Student: The target is a reductase from Bacteroidota: MRKLIIQEWLSIDGYAADEKGSTDFFGSNEMNVDSDQDILEGMDSIDTILLGASTYKLFVEFWPTPQAEKEIIANHLNETPKIVFSNSLVKVGWGKWDNAKLQNGDAVDEVKKLKQQNGKNMVLWGSLSLSKSLLKANLIDEIEIRTVPIILGKGLRLFGESEQIEFETVATKTYKSGMTFVKYRLKHSQTSP

The starting minibinder is: MSLSFWFLLIFMYDRLRYLYEENGMSPEEVFEILKEILRKTGVSEEDYEFLLKIFERLLEELS

Computed backbone of the complex, before any changes:
């Protein structure tokens, strides 16, 4: 069964950015090297990257370019097929890899179809609104949370208003930077056909 | 620039878009906030200039 995994970085109190949109509390680029290594090691189990329009617009300016060649994850990221969910974009590309597809319409409906197909797992990167919609539709199988040890008090939340959803903890790790990693699995995902 | 760092930039961009579209902040104000945030990230001068070009283009698309 294909799983849908989201990967997120948050403060202790669940914010991805402070009230002004600043992310300086997540530290420098070097602070995050260990997490990229973990993500890289998991990518052999991933055959599809799901992106929202904003994530695509930012990623496509960097990852398929020479500027990204030094990054350990660049080859896997560029080679992995991508689906971009947008109703406003008219076409998408990915440099020389030509493996990004534009999907119009309701992302929830399309993800339901994707999960019924044979294949490896899928990962959603970087879209809070898409993550919220898919979580509300009970389509997220695993959540990987990397927590920076700070309380922000205000900011952009990953989890907004929702019904209570139970997960089980399946893995934990502490990075040298002081970040913690927890992997959660949806508690009843194995009982769904 | 690591994948983790790009996640942070995505959230920054989404918030800046919100400030522009929903709070009526001017493009100039948004761009100054962007520059302040990027300076605090500690990226190299080359990466800073690269990021500024990307975000300037993206913000122009909003107007």
């Amino acid at each position: 069964m294909r799983k849908l995994i989201i990967q997120e970085w948050l403060s202790i109190d669940g914010y991805a950015a402070d009230e002004k949109g600043s992310t300086d509390f997540f530290g420098s680029n070097e602070m995050n090297v260990d997490s990229d290594q973990d993500i890289l090691e998991g990518m052999d189990s991933i055959d599809t990257i799901l992106l929202g329009a904003s994530t695509y617009k930012l990623f496509v300016e960097f990852w398929p370019t020479p500027q990204a060649e030094k990054e350990i994850i660049a080859n896997h990221l560029n080679e992995t097929p991508k689906i971009v969910f947008s109703n406003s974009l008219v076409k998408v590309g990915w440099g020389k890899w030509d493996n990004a597809k534009l999907q119009n319409g309701d992302a929830v409906d399309e993800v339901k179809k994707l999960k019924q197909q044979n294949g490896k797992n899928m990962v959603l990167w970087g879209s809070l609104s898409l993550s919220k919609s898919l979580l509300k539709a009970n389509l997220i199988d695993e959540i990987e949370i990397r927590t920076v040890p700070i309380i922000l008090g205000k900011g952009l939340r990953l989890f907004g208003e929702s019904e209570q959803i139970e997960f089980e903890t399946v893995a934990t790790k502490t990075y040298k930077s002081g970040m913690t990693f927890v992997k959660y699995r949806l508690k009843h995902s194995q009982t769904s056909p | 620039m690591s994948l983790s760092f790009w996640f942070l930039l995505i959230f920054m961009y989404d918030r800046l878009r919100y400030l522009y579209e929903e709070n009526g902040m001017s493009p100039e104000e948004v761009f100054e906030i962007l520059k302040e945030i990027l300076r605090k990230t500690g990226v190299s001068e080359e990466d800073y200039e690269f990021l500024l070009k990307i975000f300037e283009r993206l913000l122009e698309e909003l107007s």

How does it sit?

Tutor: The structures and binding effects here all come from calculation, not experiment. The binder's first helix does most of the touching. Its Leu3, Trp6, Phe7 and Ile10 lie against a hydrophobic surface that includes the target's Leu58, Phe59, Trp63 and Trp125, while its Ser4 hydrogen-bonds to the target's Ser35 and Asp36. The second helix meets a target loop around Ser22, and the third lies along the target helix carrying Glu61.

Student: Would D14E with I33V tighten or loosen the grip?

Tutor: Neither, by prediction, so the start remains the running best. In the first helix, binder residue 14 only grazes the target's Ser54 with either acid. In the second, shortening residue 33 removes a faint touch on the target's Lys20. Little is gained or lost.

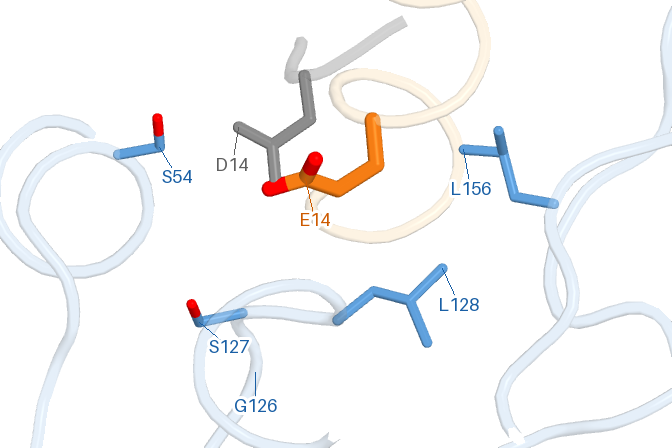
D14E near the target's Ser54 and Leu156, with the old side chain gray, the new one orange and target residues blue. Dashes in these pictures mark polar contacts in a single prediction; the description keeps to bonds found in a majority of the models.

Student: How do S4D, L8V and I37V rate together?

Tutor: Harmful, the predictions say. The binder's Asp4 gains a salt bridge to the target's Arg146, but puts negative charge beside the target's Asp36, where serine made hydrogen bonds. Repulsion may outweigh the gain. The binder's smaller Val8 and Val37 also leave the target's Thr23 and Ser22, so blame is uncertain.

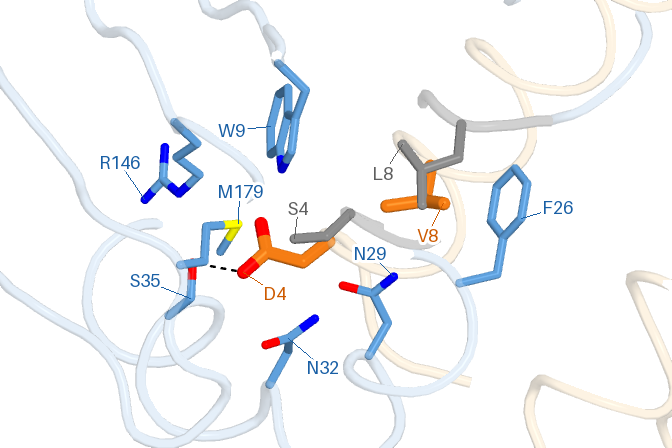
S4D and L8V with the target's Trp9, Phe26, Ser35 and Arg146.

Student: Which way does binding move with F11L and R57I?

Tutor: Downward, as modelled. The binder's Leu11 keeps the target's Ala16 but loses Leu128. In the third helix, isoleucine cannot replace Arg57's salt bridge to the target's Glu61. Either loss could matter.

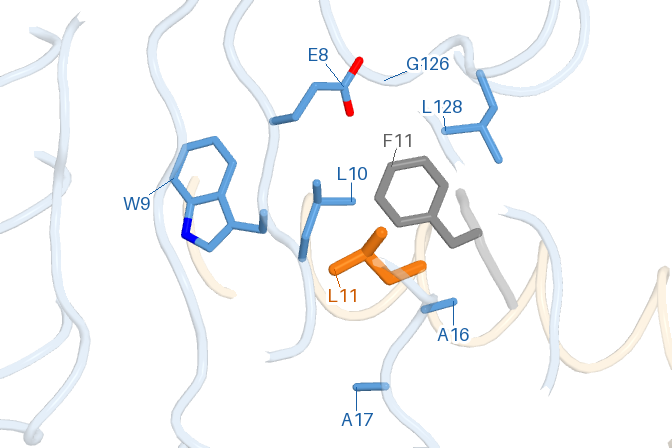
F11L near the target's Ala16 and Leu128.

Student: Would D47N with F55Y help or hurt?

Tutor: Hurt, we expect. Both sit in the binder's third helix. Residue 47 has no lasting target contact either way, while Tyr55 loses phenylalanine's packing against the target's Leu58. A hydroxyl may suit that greasy spot poorly.

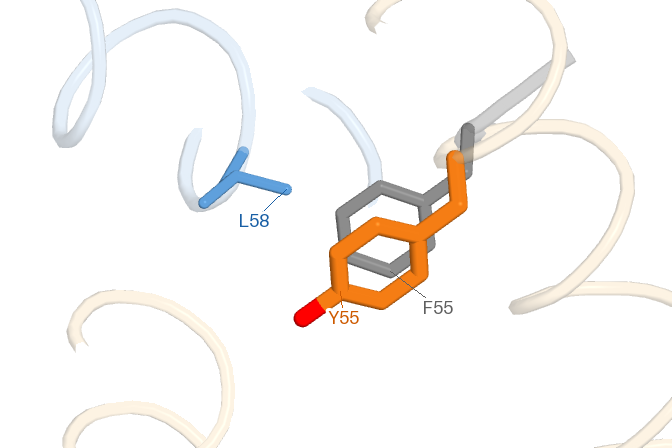
F55Y beside the target's Leu58.

Student: Do M1A and L19A tighten or loosen the hold?

Tutor: They are predicted to loosen it greatly, leaving no reliable pose. The binder's Met1 rests on the target's Phe62, and its Leu19 brushes the target's Lys20. Alanine offers less hydrophobic surface for binding or folding, but without a pose the cause is unclear.

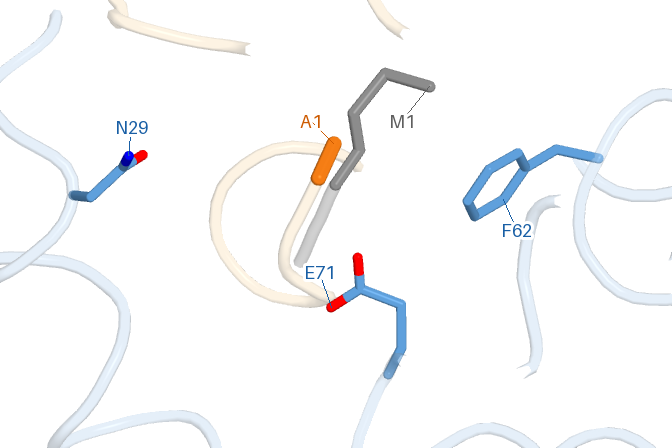
M1A with the target's Asn29, Phe62 and Glu71.

Student: How would you rate F11I with I37R?

Tutor: Beneficial, as computed, and this becomes the running best. The binder's Ile11 keeps the target's Leu128 and trades Ala16 for Thr23. Where isoleucine merely leaned on the target's Ser22, the binder's Arg37 also hydrogen-bonds to it and forms a salt bridge with the target's Asp18. Arginine seems suited to this polar loop, though the two mutations share the credit.

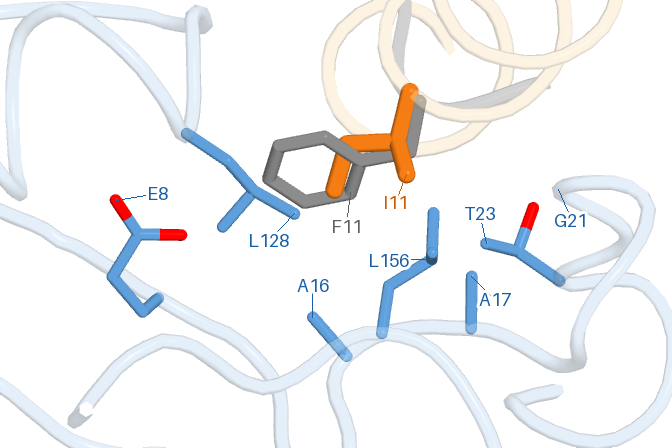
F11I among the target's Ala16, Thr23 and Leu128.

Student: On that design, where do L9F and R15E send binding?

Tutor: Predicted binding stays about level, so neither is kept. The binder's Phe9 newly reaches the target's Leu58, but its Phe55 loses that contact. The binder's Glu15 gives up arginine's hydrogen bond to the target's Glu19 backbone and its packing on Leu156. Gains and losses may cancel.

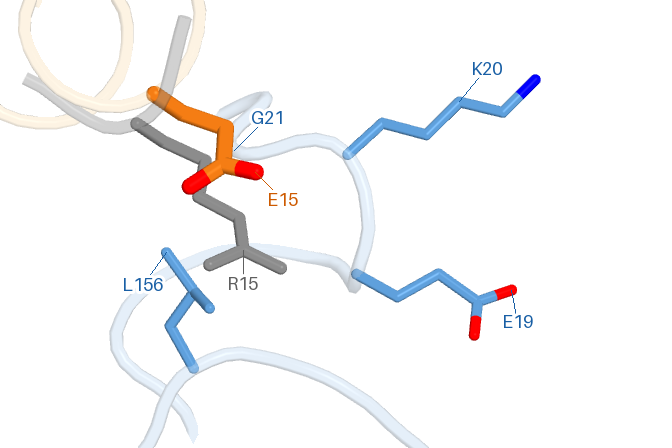
R15E beside the target's Glu19, Lys20, Gly21 and Leu156.

Student: Do D14H and L19W help or hurt?

Tutor: They hurt badly in the predictions. In the running best, the binder's Asp14 hydrogen-bonds to the target's Ser54, which histidine only skims. The binder's Trp19 presses on the target's Lys20, yet its Arg37 loses the salt bridge to the target's Asp18. The bulkier rings may disturb these polar contacts.

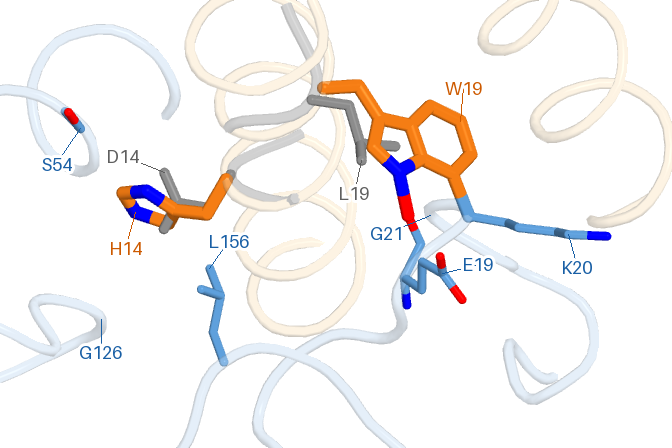
L19W and D14H near the target's Lys20 and Ser54, with the old binder laid onto the new pose.

Student: Would S4T with L8F tighten or loosen the grip?

Tutor: Tighten it, by prediction, giving a new running best. The binder's Thr4 retains a hydroxyl and the hydrogen bonds to the target's Asp36. Its Phe8 meets the target's Trp9, Thr23 and Phe26, as leucine did, though a backbone bond to Thr23 goes. The larger ring may fill that aromatic patch better, but the contacts alone don't explain the gain.

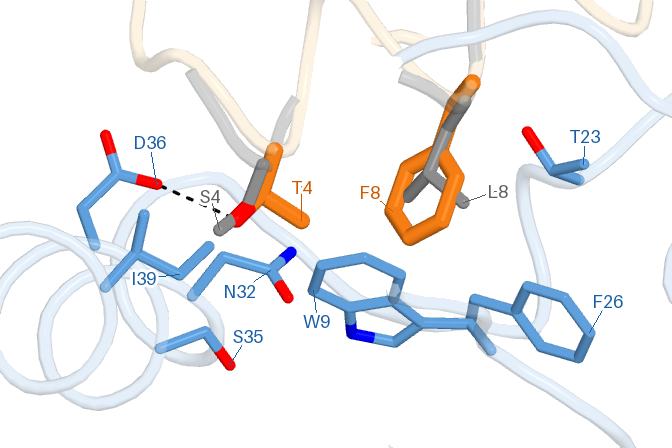
S4T and L8F with the target's Trp9, Phe26 and Asp36.

Student: How do I10V, I11T and Y13K rate?

Tutor: Very harmful, as modelled. Along the binder's first helix, Val10 loses the target's Gly126, and polar Thr11 settles on the target's Ala16. The binder's Lys13 takes over the hydrogen bond to the target's Ser54 as its Arg17 lets go. Reduced hydrophobic bulk is a plausible cause, with no single mutation implicated.

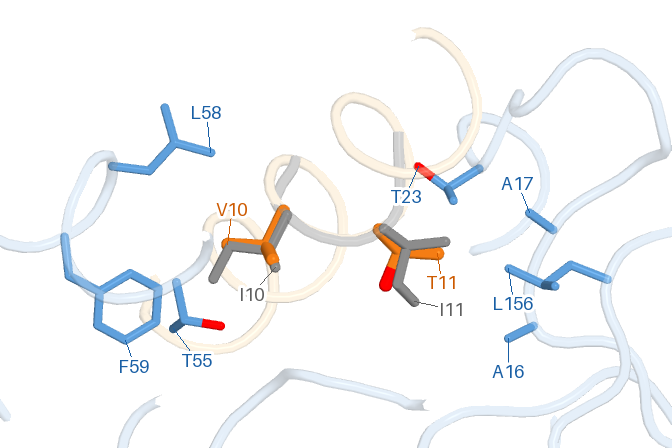
I10V and I11T near the target's Ala16, Thr55, Leu58 and Phe59.

Student: Which direction does binding take with R37V, K40W and I54V?

Tutor: Steeply downward, we expect. The binder's Val37 leaves the target's Ser22, which its Trp40 now covers, while its Val54 still touches the target's Glu61. The binder's Thr4 and Phe7 also slip off the target's Trp9. Hydrophobic replacements may be a poor match for the polar Ser22 loop.

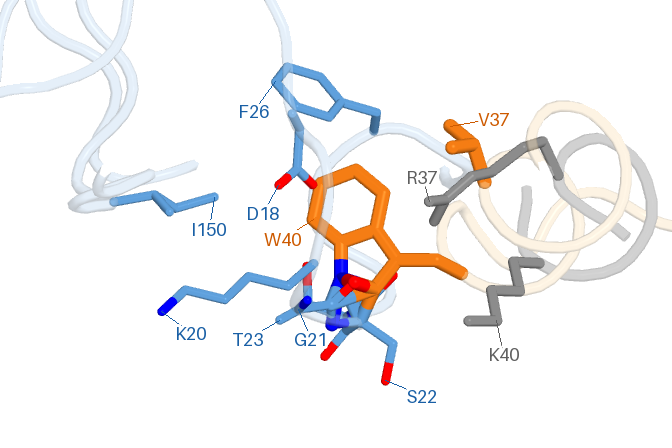
R37V and K40W by the target's Asp18, Ser22 and Thr23.

Student: Would L9Q, Y13F and D14P help or hurt?

Tutor: Hurt severely, by prediction, and no dependable pose emerges. The binder's Leu9 and Tyr13 lie by the target's Leu58, and its Tyr13 and Asp14 meet the target's Ser54. Proline lacks a backbone NH and could break the main binding helix, though the other mutations may contribute.

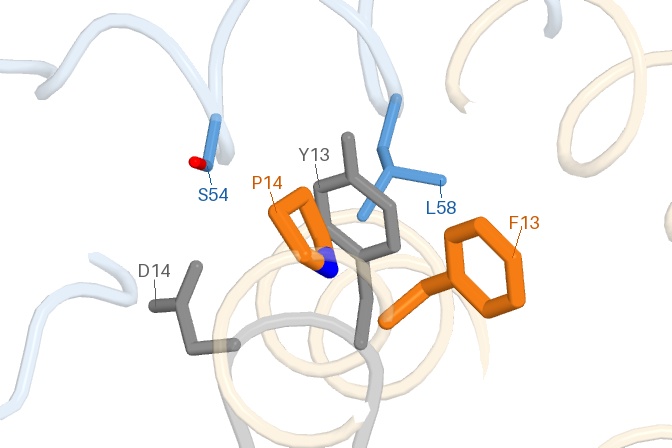
Y13F and D14P near the target's Ser54 and Leu58, with the variant laid onto the earlier design's pose.

Student: Is the hold tighter or looser with I10T, F55Y and L58G?

Tutor: Far looser, as computed, again without a trustworthy pose. The binder's Ile10, Phe55 and Leu58 all pack against the target's own Leu58. Adding hydroxyls and removing a side chain probably undoes that hydrophobic cluster, and glycine may weaken the third helix.

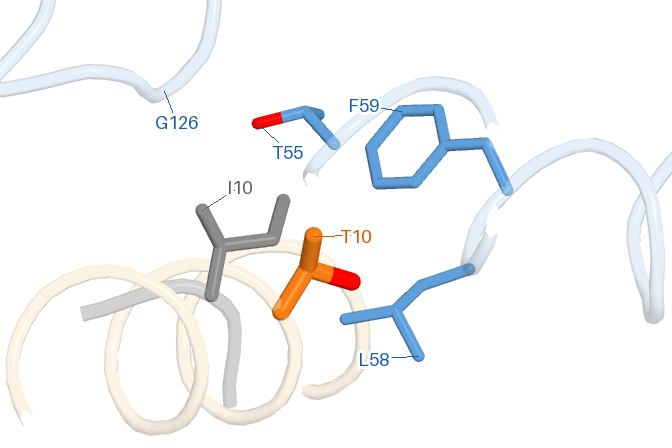
I10T amid the target's Thr55, Leu58, Phe59 and Gly126.

Student: How would you rate S2T, G42N and E60K?

Tutor: Beneficial, the predictions say, and all three enter the running best. In the binder's opening loop, Ser2 was only skimming the target. Thr2 hydrogen-bonds to the target's Asn29 and nestles against Asn32, Val33 and Asp36, perhaps aided by its methyl. The binder's Asn42 reaches the target's Ser28 from another loop, while its Lys60 stays clear. Their separate contributions are unknown.

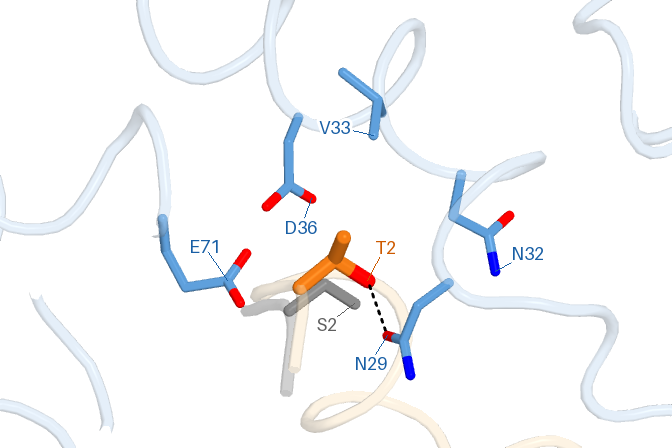
S2T with the target's Asn29, Asn32, Val33 and Asp36.

Student: Where does binding go with F5I and D14S?

Tutor: Sharply downward, as modelled. The binder's Ile5 still touches the target's Phe26 and Asn29, as phenylalanine did. But its shorter Ser14 loses the hydrogen bond to the target's Ser54, as does its Arg17, and its Thr2 loses one to the target's Asn29. Both ends of the helix seem less securely held.

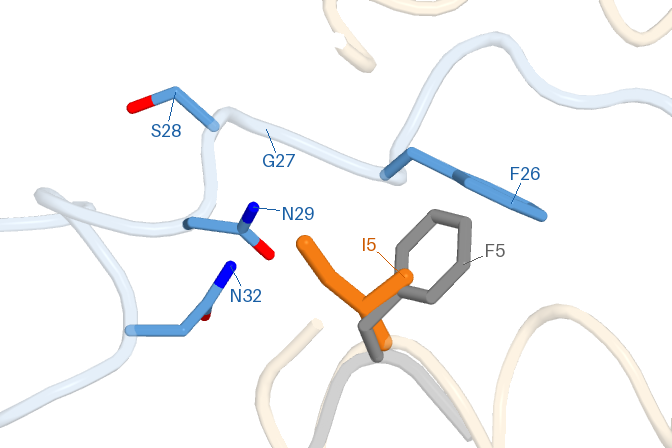
F5I beside the target's Phe26, Asn29 and Asn32.

Student: Do F5E and L9I help or hurt?

Tutor: Hurt, we expect. The binder's Glu5 gains a hydrogen bond to the target's Asn32, but both mutated positions leave the target's Phe26. The binder's Thr2 also loses its bonds to the target's Asn29. The new polar contact apparently cannot make up for this.

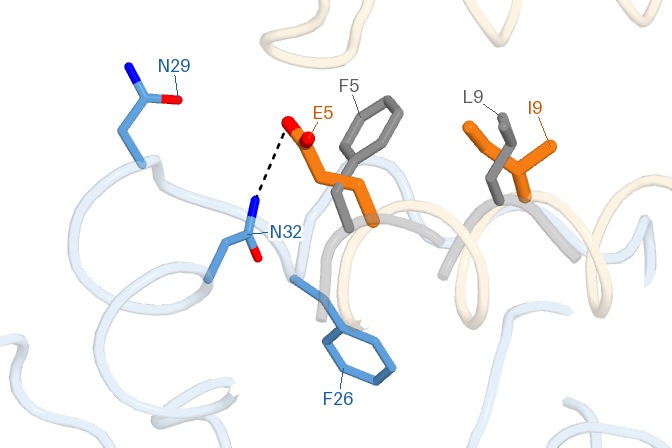
F5E and L9I near the target's Phe26, Asn29 and Asn32.

Student: Would F7M, L9I and I10V tighten or loosen the grip?

Tutor: Neither appreciably, by prediction, so the running best stands. The binder's Met7 keeps the target's Trp125, its Ile9 moves from the target's Phe26 to Leu58, and its Val10 retains isoleucine's partners. All stay hydrophobic, which may be why they are tolerated. This hints that I10V and L9I were not the main trouble earlier.

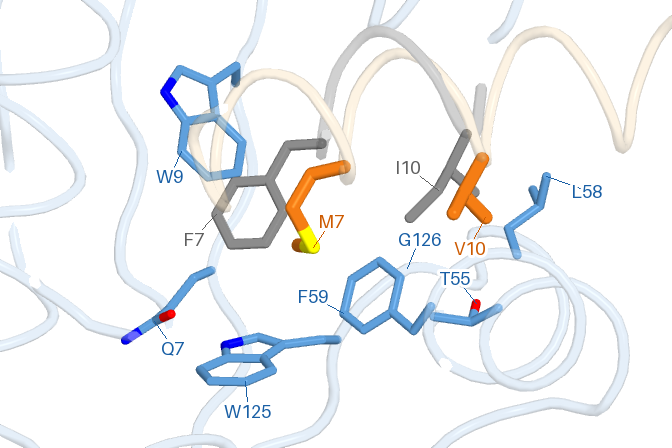
I10V and F7M with the target's Trp9, Leu58, Phe59 and Trp125.

Student: Which design is best overall?

Tutor: The one carrying S2T, S4T, L8F, F11I, I37R, G42N and E60K, predicted to bind far better than the start, with a confidently modelled interface: MTLTFWFFLIIMYDRLRYLYEENGMSPEEVFEILKERLRKTNVSEEDYEFLLKIFERLLKELS

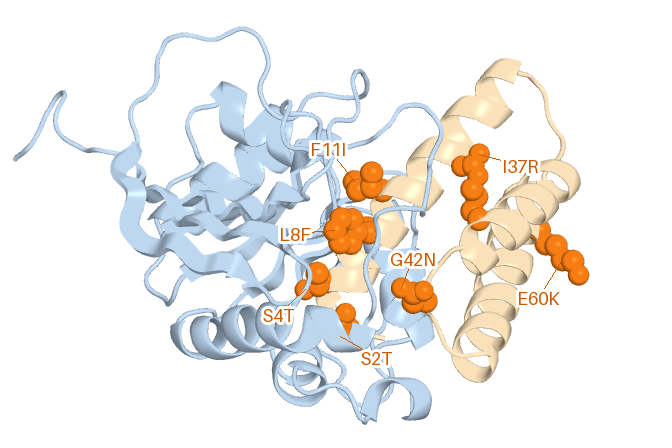
The final complex, with the target pale blue, the binder pale orange and side chains that differ from the start as orange spheres.

Student: What does this target want from a binder?

Tutor: The predictions favor an intact first helix with a hydrophobic face: binder Leu3, Trp6, Phe7 and Ile10 against the target's Leu58, Phe59, Trp63 and Trp125, and binder Phe5 and Phe8 by the target's Phe26. Binder positions 7, 9 and 10 appear to accept similar hydrophobic residues.

Around that core, they favor threonines at binder positions 2 and 4 for the target's Asn29 and Asp36, binder Asp14 and Arg17 for the target's Ser54, and binder Arg37 for the target's Lys20–Thr23 loop. On the binder's third helix, Phe55 and Leu58 cover the target's Leu58, and Arg57 pairs with the target's Glu61.

They disfavor an acid beside the target's Asp36, proline or glycine within the binding helices, polar replacements in the hydrophobic cluster, and trimming the binder's Met1 and Leu19 together. Since the mutations all come in groups, each single preference remains an inference.